Side-chain substitutions in a nanobody directed at a ModE family regulator

The nanobody covered a largely helical surface of a ModE family transcriptional regulator from the TACK group, where charged side chains lay among hydrophobic patches. All structures and binding outcomes described here were in silico predictions, not measurements.

Target sequence: MSKSRVSPEALRIAFKIWLEFEGRPVLGEGGYRLLEKIDELGSIMDASKSLGISYRKAMAYLRKMEERLGGAVVETRRGGPGGGGQAHLTPLARMLMKRYSSALRTIEKALASVEAS

Starting nanobody: QVQLQESGGGLVQAGGSLRLSCAASGNISDFNWAGWYRQAPGKERELVASIFSSDVTAYADSVKGRFTISRDNAKNTVYLQMNSLKPEDTAVYYCAAQLVDFGDGGSPVSNRELYWGQGTQVTVSS

This is the structural model for those sequences.
């Protein structure tokens, strides 16, 4: 049969990471991006639109995260007379994001080293 | 639904430069990885440059120092700046990307194939 078409130059190493609390997943790439956009835009609705997911999906993601953590990750305040609220990340959310992003960057650097050789 | 659109290929003399662009369109979330592959006639497709979500980059040895991958997050666009082009860089160049996965909150792993562009021809004459 013909020689294998698979060579090291044709391979990509892919990965995923997530944080766990008490054996349950609490933050993966989707959750991280959602929190990041909420922090940037100050609005869960605007964050969900920016990410191409429904508001209902974003809220469900946040509720599941908070349930597993036993604490809030986002706090909301009612807006002014024009409606709309403000959303802010809690200190718990910021700690989770810092832990996640630090681990992610470390792994990405390691993979870049492997792909380069 | 999601489409990647390459541009910027063409014919260039050895030693010249080209800049490829890859724009994502449609119902888009952010990418967590993007890269450029190339395939010369009679050869397998090879990965030449990668950019990860935290802007870490990696390059194949054959292009290191000559090619630079970058991105513009506001436009969901990835670029490949190709300098000091050589005839052996002649190939069809393909953009590929992996988008952020918003599966359910309890599903940390999924198998996802890359999104691919249709390819753009780069021809380097001697």

Numbering runs sequentially along each chain, not by an antibody scheme. Each candidate was built on and compared with the parent, the best design up to that point. Its substitutions, all in the nanobody, were made together, so individual effects could only be inferred.

The first candidate, with serine in place of Asn32, glycine in place of Ser53 and aspartate in place of Gly105, came out far behind in the prediction. It could not be placed reliably on the target. In the parent, Asn32 (CDR1) and Ser53 (CDR2) had hydrogen-bonded to target Glu29 and Glu108, respectively, while Gly105 (CDR3) only grazed the surface.

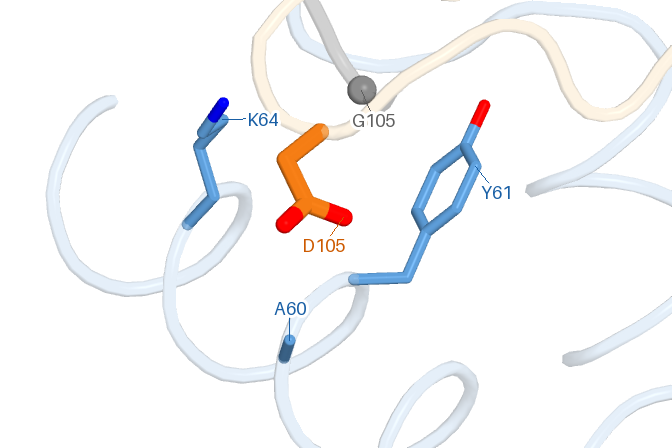
Aspartate in place of Gly105, overlaid on the parent's pose near target Ala60, Tyr61 and Lys64, with the old side chain gray, the new orange and target residues blue. In every panel, a dashed line is a polar contact in that particular model; the text goes by what most predictions agree on, which may be fewer bonds.

Tyrosine in place of Trp33, glycine in place of Ser54 and aspartate in place of Gly105 were predicted to diminish binding sharply. Again no dependable arrangement emerged. Trp33 had lain against target Arg12, and Ser54 had hydrogen-bonded to target Arg105 and Glu108.

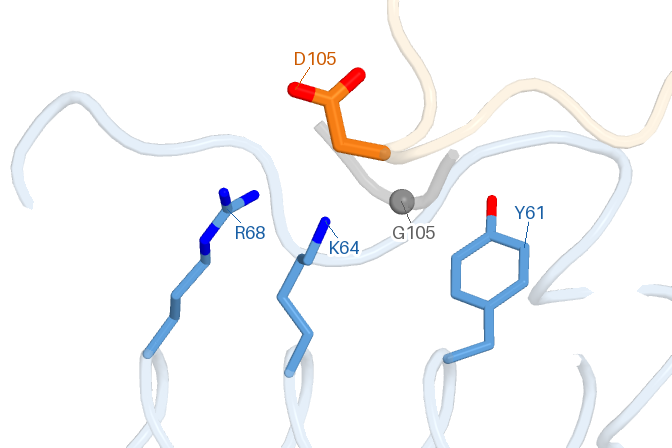
Aspartate in place of Gly105, with target Tyr61, Lys64 and Arg68.

Tyrosine in place of Ser29, methionine in place of Ser53 and tyrosine in place of Pro108 were predicted to boost binding greatly, and this candidate became the parent. Met53 packed against target Glu29, Arg33 and Leu104, with backbone hydrogen bonds to Arg33 and Glu108. Its flexible, nonpolar chain probably suited the leucine and the hydrocarbon stems of the charged residues. Tyr29 made little contact, and Tyr108 lost the proline's contact with target Trp18.

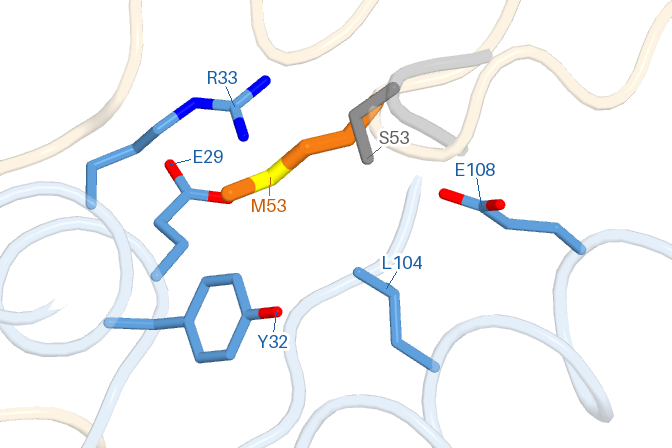
Methionine in place of Ser53, with target Glu29, Tyr32, Arg33, Leu104 and Glu108.

A candidate with tyrosine in place of both Val56 and Phe102, and isoleucine in place of Leu114, fell far behind in the prediction. Tyr102 added contacts with target Arg33 and Tyr61, and Ile114 still met target Arg12. Tyr56, however, traded target Arg105 for Ala112, and nearby Ser54 lost its bond to Arg105, suggesting that the ring disturbed CDR2.

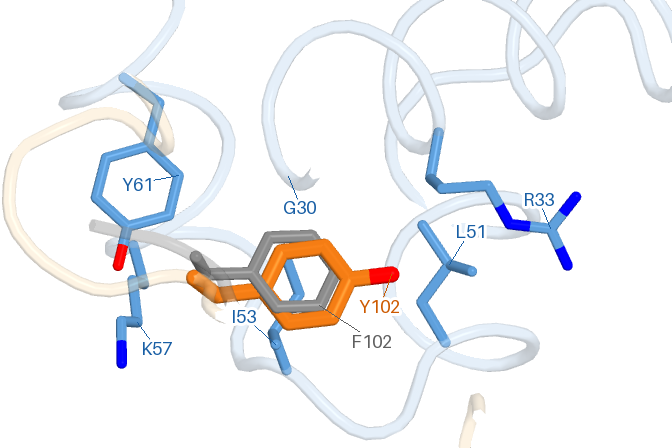
Tyrosine in place of Phe102, with target Gly30, Arg33, Leu51, Ile53, Lys57 and Tyr61.

Glutamate in place of Asp30, proline in place of Arg112 and tyrosine in place of Leu114 were predicted to diminish binding. Glu30 added a salt bridge to target Lys37, and Tyr114 a hydrogen bond to target Arg12. Proline gave up the salt bridge to target Glu29 and may have strained CDR3, since the nanobody's Asp101 also lost its backbone bond to target Gly30.

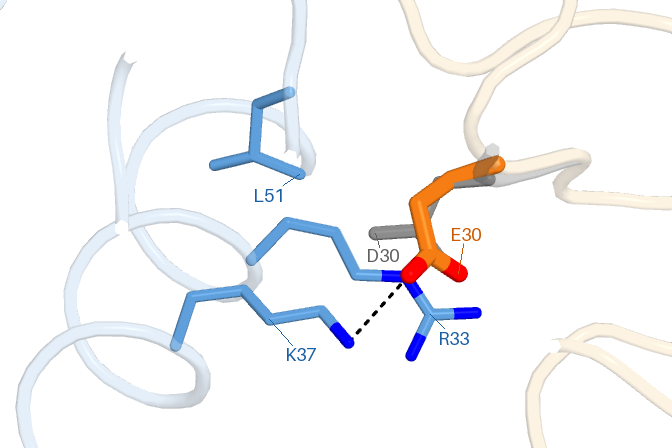
Glutamate in place of Asp30, with target Arg33, Lys37 and Leu51.

With proline in place of Phe52, isoleucine in place of Phe102 and leucine in place of Val109, predicted binding dropped steeply. The pose was unresolved, perhaps because two hydrophobic anchors were removed together: Phe52 had rested on target Phe15, Glu108 and Leu111, and Phe102 on target Gly30, Leu51 and Ile53.

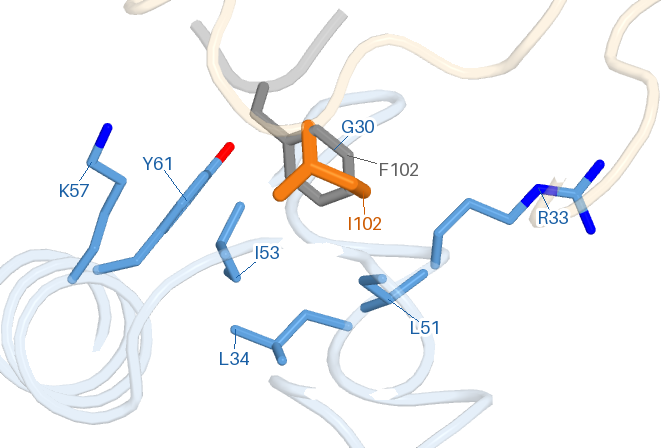
Isoleucine in place of Phe102, with target Gly30, Arg33, Leu34, Leu51, Ile53, Lys57 and Tyr61.

Tryptophan in place of Phe52, alanine in place of Gly106 and aspartate in place of Ser107 came out behind in the prediction. The larger ring reached target Ala112 and Glu115 but left Phe15, possibly a poorer fit. Ala106 gained packing against target Trp18, whereas Asp107 lost the backbone hydrogen bond to target Lys16.

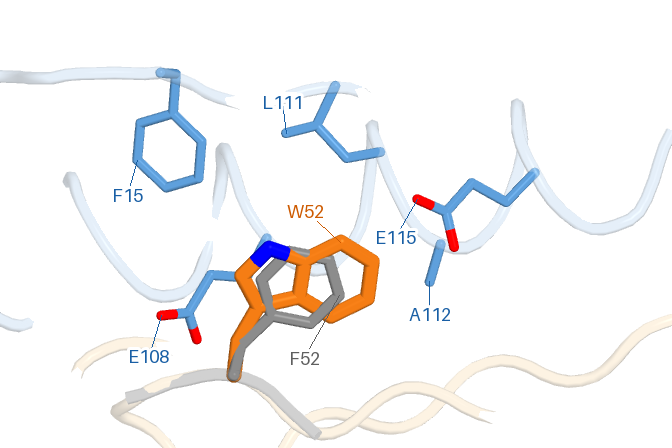
Tryptophan in place of Phe52, with target Phe15, Glu108, Leu111, Ala112 and Glu115.

Combining tyrosine in place of Trp33, aspartate in place of Gly105 and glycine in place of Arg112 was predicted to diminish binding severely. Tyr33 still met target Arg12, but framework residues Glu46 and Leu47 lost their hold on target Glu9. Gly112 forfeited the salt bridge to target Glu29, and Asp105 formed none with nearby target Lys64 or Arg68.

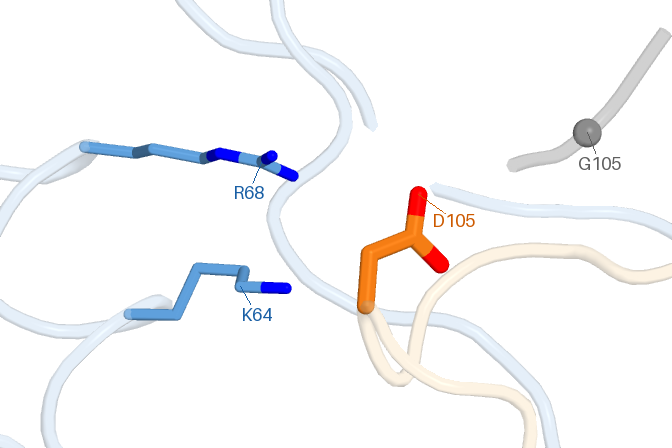
Aspartate in place of Gly105, with target Lys64 and Arg68 and the parent overlaid on the new pose.

Glycine in place of both Phe52 and Asp101, with tyrosine in place of Arg112, left the candidate far behind in the prediction. No credible pose was found. The substitutions removed the Phe52 ring and the charges that had paired Asp101 with target Lys16 and Arg112 with target Glu29.

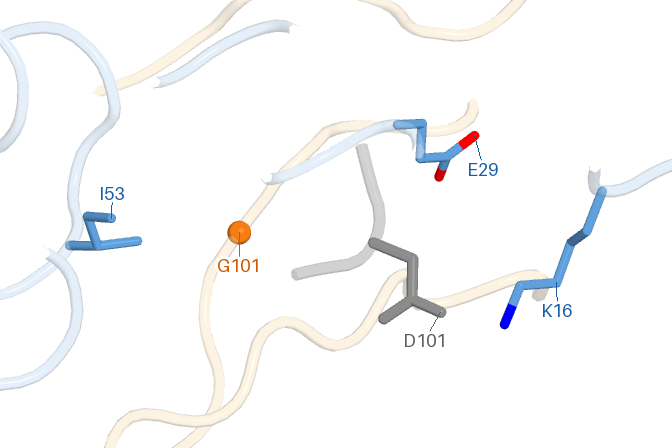
Glycine in place of Asp101, overlaid on the parent's pose near target Lys16, Glu29 and Ile53.

Isoleucine in place of Tyr59, arginine in place of Asp101 and tyrosine in place of Phe102 were predicted to diminish binding. The pose shifted, and Arg101 kept none of the aspartate's contacts, plausibly because a positive charge was unsuited to target Lys16. Tyr102 exchanged target Ile53 for Arg33, while position 59 stayed peripheral.

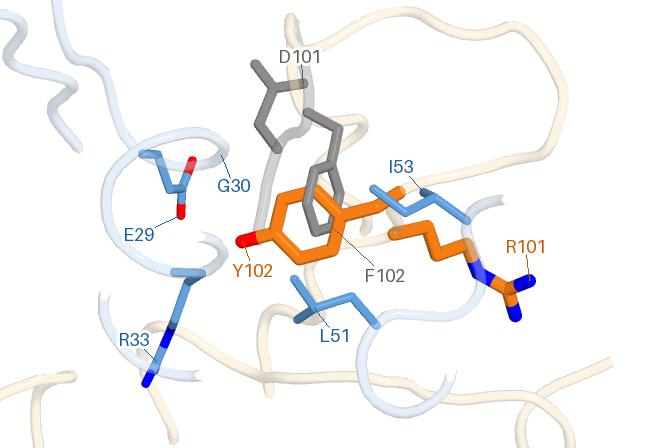
Tyrosine in place of Phe102 and arginine in place of Asp101, with target Glu29, Gly30, Arg33, Leu51 and Ile53 and the parent overlaid on the new pose.

A candidate carrying tyrosine in place of Trp33, phenylalanine in place of Asp104 and tyrosine in place of Gly105 came out behind in the prediction. The new CDR3 rings packed against target Pro25, Tyr61, Lys64 and Arg68, but apparently did not make up for Asp104's salt bridges to the latter two. Framework contact with target Glu9 again disappeared alongside Tyr33.

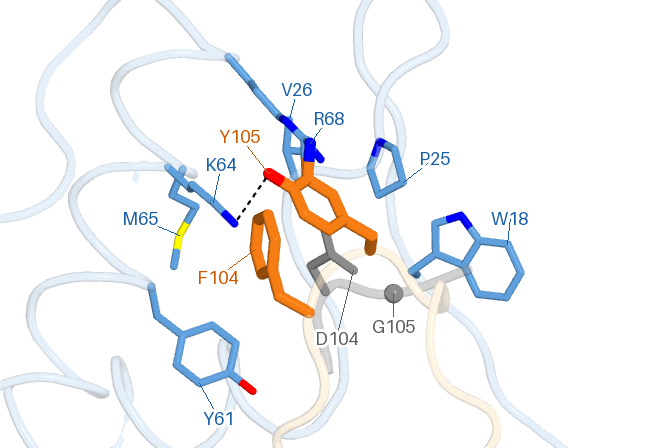
Tyrosine in place of Gly105 and phenylalanine in place of Asp104, with target Pro25, Tyr61, Lys64, Arg68 and their neighbours.

Isoleucine in place of Asn32, glutamine in place of Phe52 and phenylalanine in place of Met53 were predicted to diminish binding greatly. The nanobody's placement became uncertain. Isoleucine could not reproduce the side-chain hydrogen bond to target Glu29, glutamine brought polarity to a hydrophobic patch, and a rigid ring may have fitted poorly where methionine had lain.

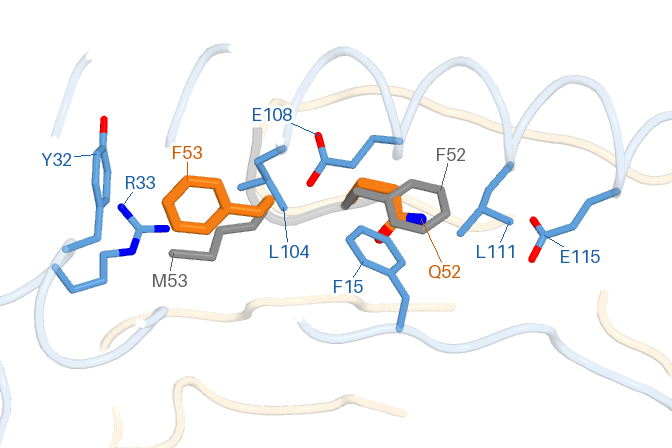
Phenylalanine in place of Met53 and glutamine in place of Phe52, with target Phe15, Tyr32, Arg33, Leu104, Glu108, Leu111 and Glu115.

Proline in place of both Asp30 and Leu114, with asparagine in place of Val100, came out far behind in the prediction. Asn100 gained hydrogen bonds to the backbone of target Glu29 and Gly30. The prolines, though, lost the salt bridge to target Arg33 and the packing on target Arg12, respectively, and may have distorted their loops.

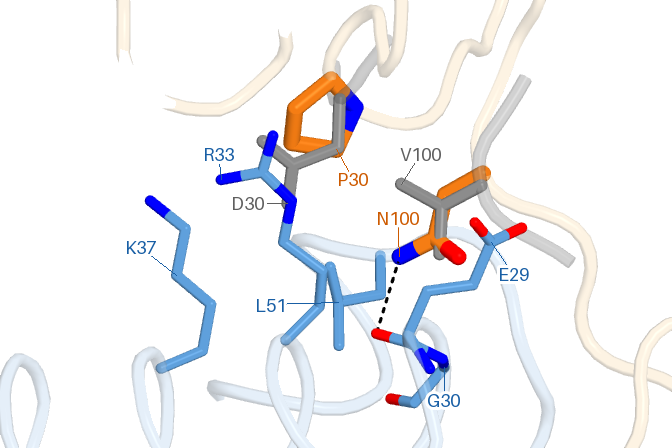
Asparagine in place of Val100 and proline in place of Asp30, with target Glu29, Gly30, Arg33, Lys37 and Leu51.

Predicted binding fell heavily with tyrosine in place of Trp33, glycine in place of Met53 and aspartate in place of Gly105. No trustworthy complex was obtained. Glycine had no side chain to fill the space methionine had occupied among target Glu29, Arg33 and Leu104, although both other substitutions had also featured in earlier losses.

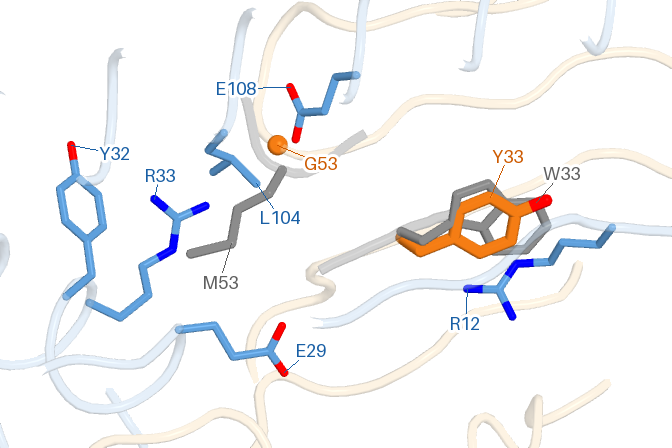
Glycine in place of Met53 and tyrosine in place of Trp33, overlaid on the parent's pose near target Arg12, Glu29, Tyr32, Arg33, Leu104 and Glu108.

Leucine in place of Ser54, threonine in place of Val56 and tryptophan in place of Phe102 were predicted to boost binding, and this candidate became the parent. Leu54 packed along target Ser101, Leu104, Arg105 and Glu108, while Thr56 supplied a hydrogen bond to Glu108, perhaps replacing that of the serine side chain. Trp102 kept the phenylalanine's contacts and added target Leu34 and Tyr61, with a backbone hydrogen bond to the latter. The gain came despite the loss of Arg112's salt bridge to target Glu29.

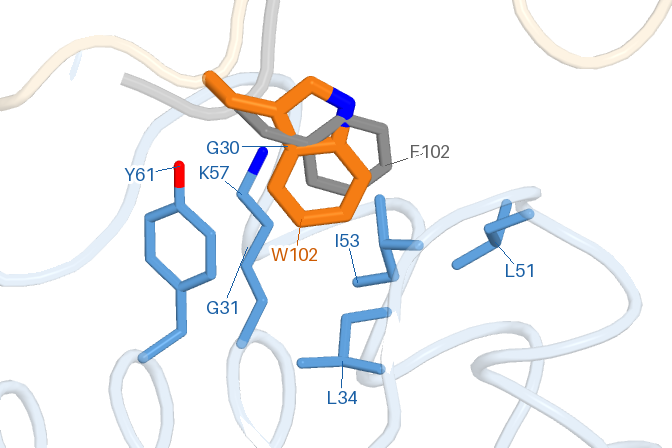
Tryptophan in place of Phe102, with target Gly30, Gly31, Leu34, Leu51, Ile53, Lys57 and Tyr61.

Serine in place of Tyr29, phenylalanine in place of Trp102 and leucine in place of Asp104 came out behind in the prediction. Ser29 packed against target Leu51, but the smaller ring at 102 lost target Leu34 and Tyr61 while picking up Lys57. Leu104 touched target Tyr61 and Lys64 at the cost of the salt bridges to Lys64 and Arg68.

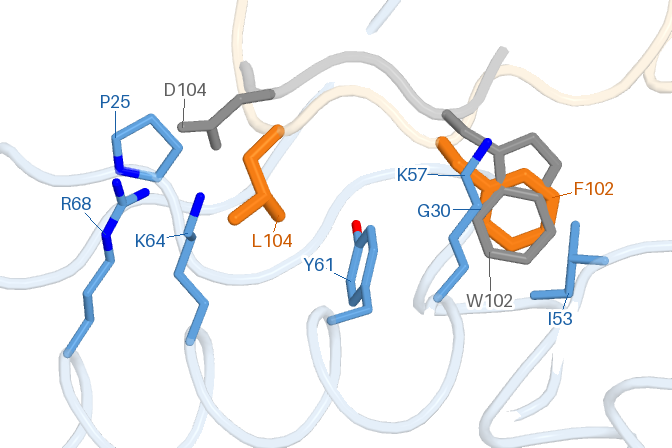
Phenylalanine in place of Trp102 and leucine in place of Asp104, with target Pro25, Gly30, Ile53, Lys57, Tyr61, Lys64 and Arg68.

The best design overall carried Tyr29, Met53, Leu54, Thr56, Trp102 and Tyr108. It came out far ahead of the starting nanobody in the prediction, with a confidently modelled interface.

Final nanobody: QVQLQESGGGLVQAGGSLRLSCAASGNIYDFNWAGWYRQAPGKERELVASIFMLDTTAYADSVKGRFTISRDNAKNTVYLQMNSLKPEDTAVYYCAAQLVDWGDGGSYVSNRELYWGQGTQVTVSS

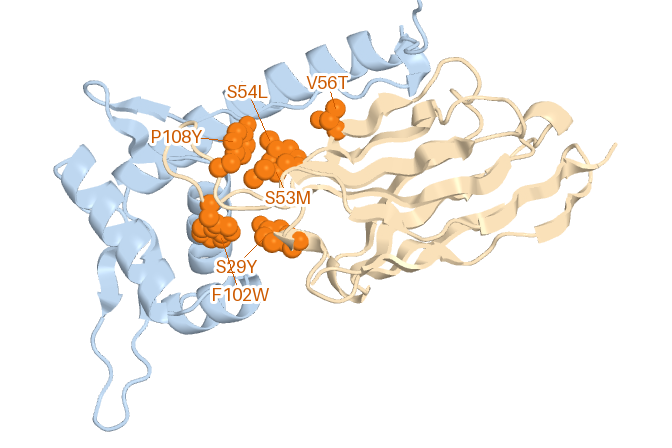
The final complex, with the target pale blue, the nanobody pale orange and side chains that differ from the start as orange spheres.

The predictions favored two hydrophobic anchors. In CDR2, Phe52, Met53 and Leu54 covered target Phe15, Leu104 and Leu111, with the small, polar Thr56 bonding to target Glu108. In CDR3, the broad ring of Trp102 spanned target Leu34, Leu51, Ile53 and Tyr61. Around these anchors, the favored design kept aspartates at 101 and 104 for target Lys16, Lys64 and Arg68, Asn32 for target Glu29, and Trp33 and Leu114 against target Arg12, with framework contact at target Glu9.

The predictions disfavored candidates that replaced Phe52, removed either CDR3 aspartate, introduced prolines, or put tyrosine at 33, glycine at 53 or aspartate at 105, although none of these substitutions was tested alone. New contacts often did not compensate when established ones were lost.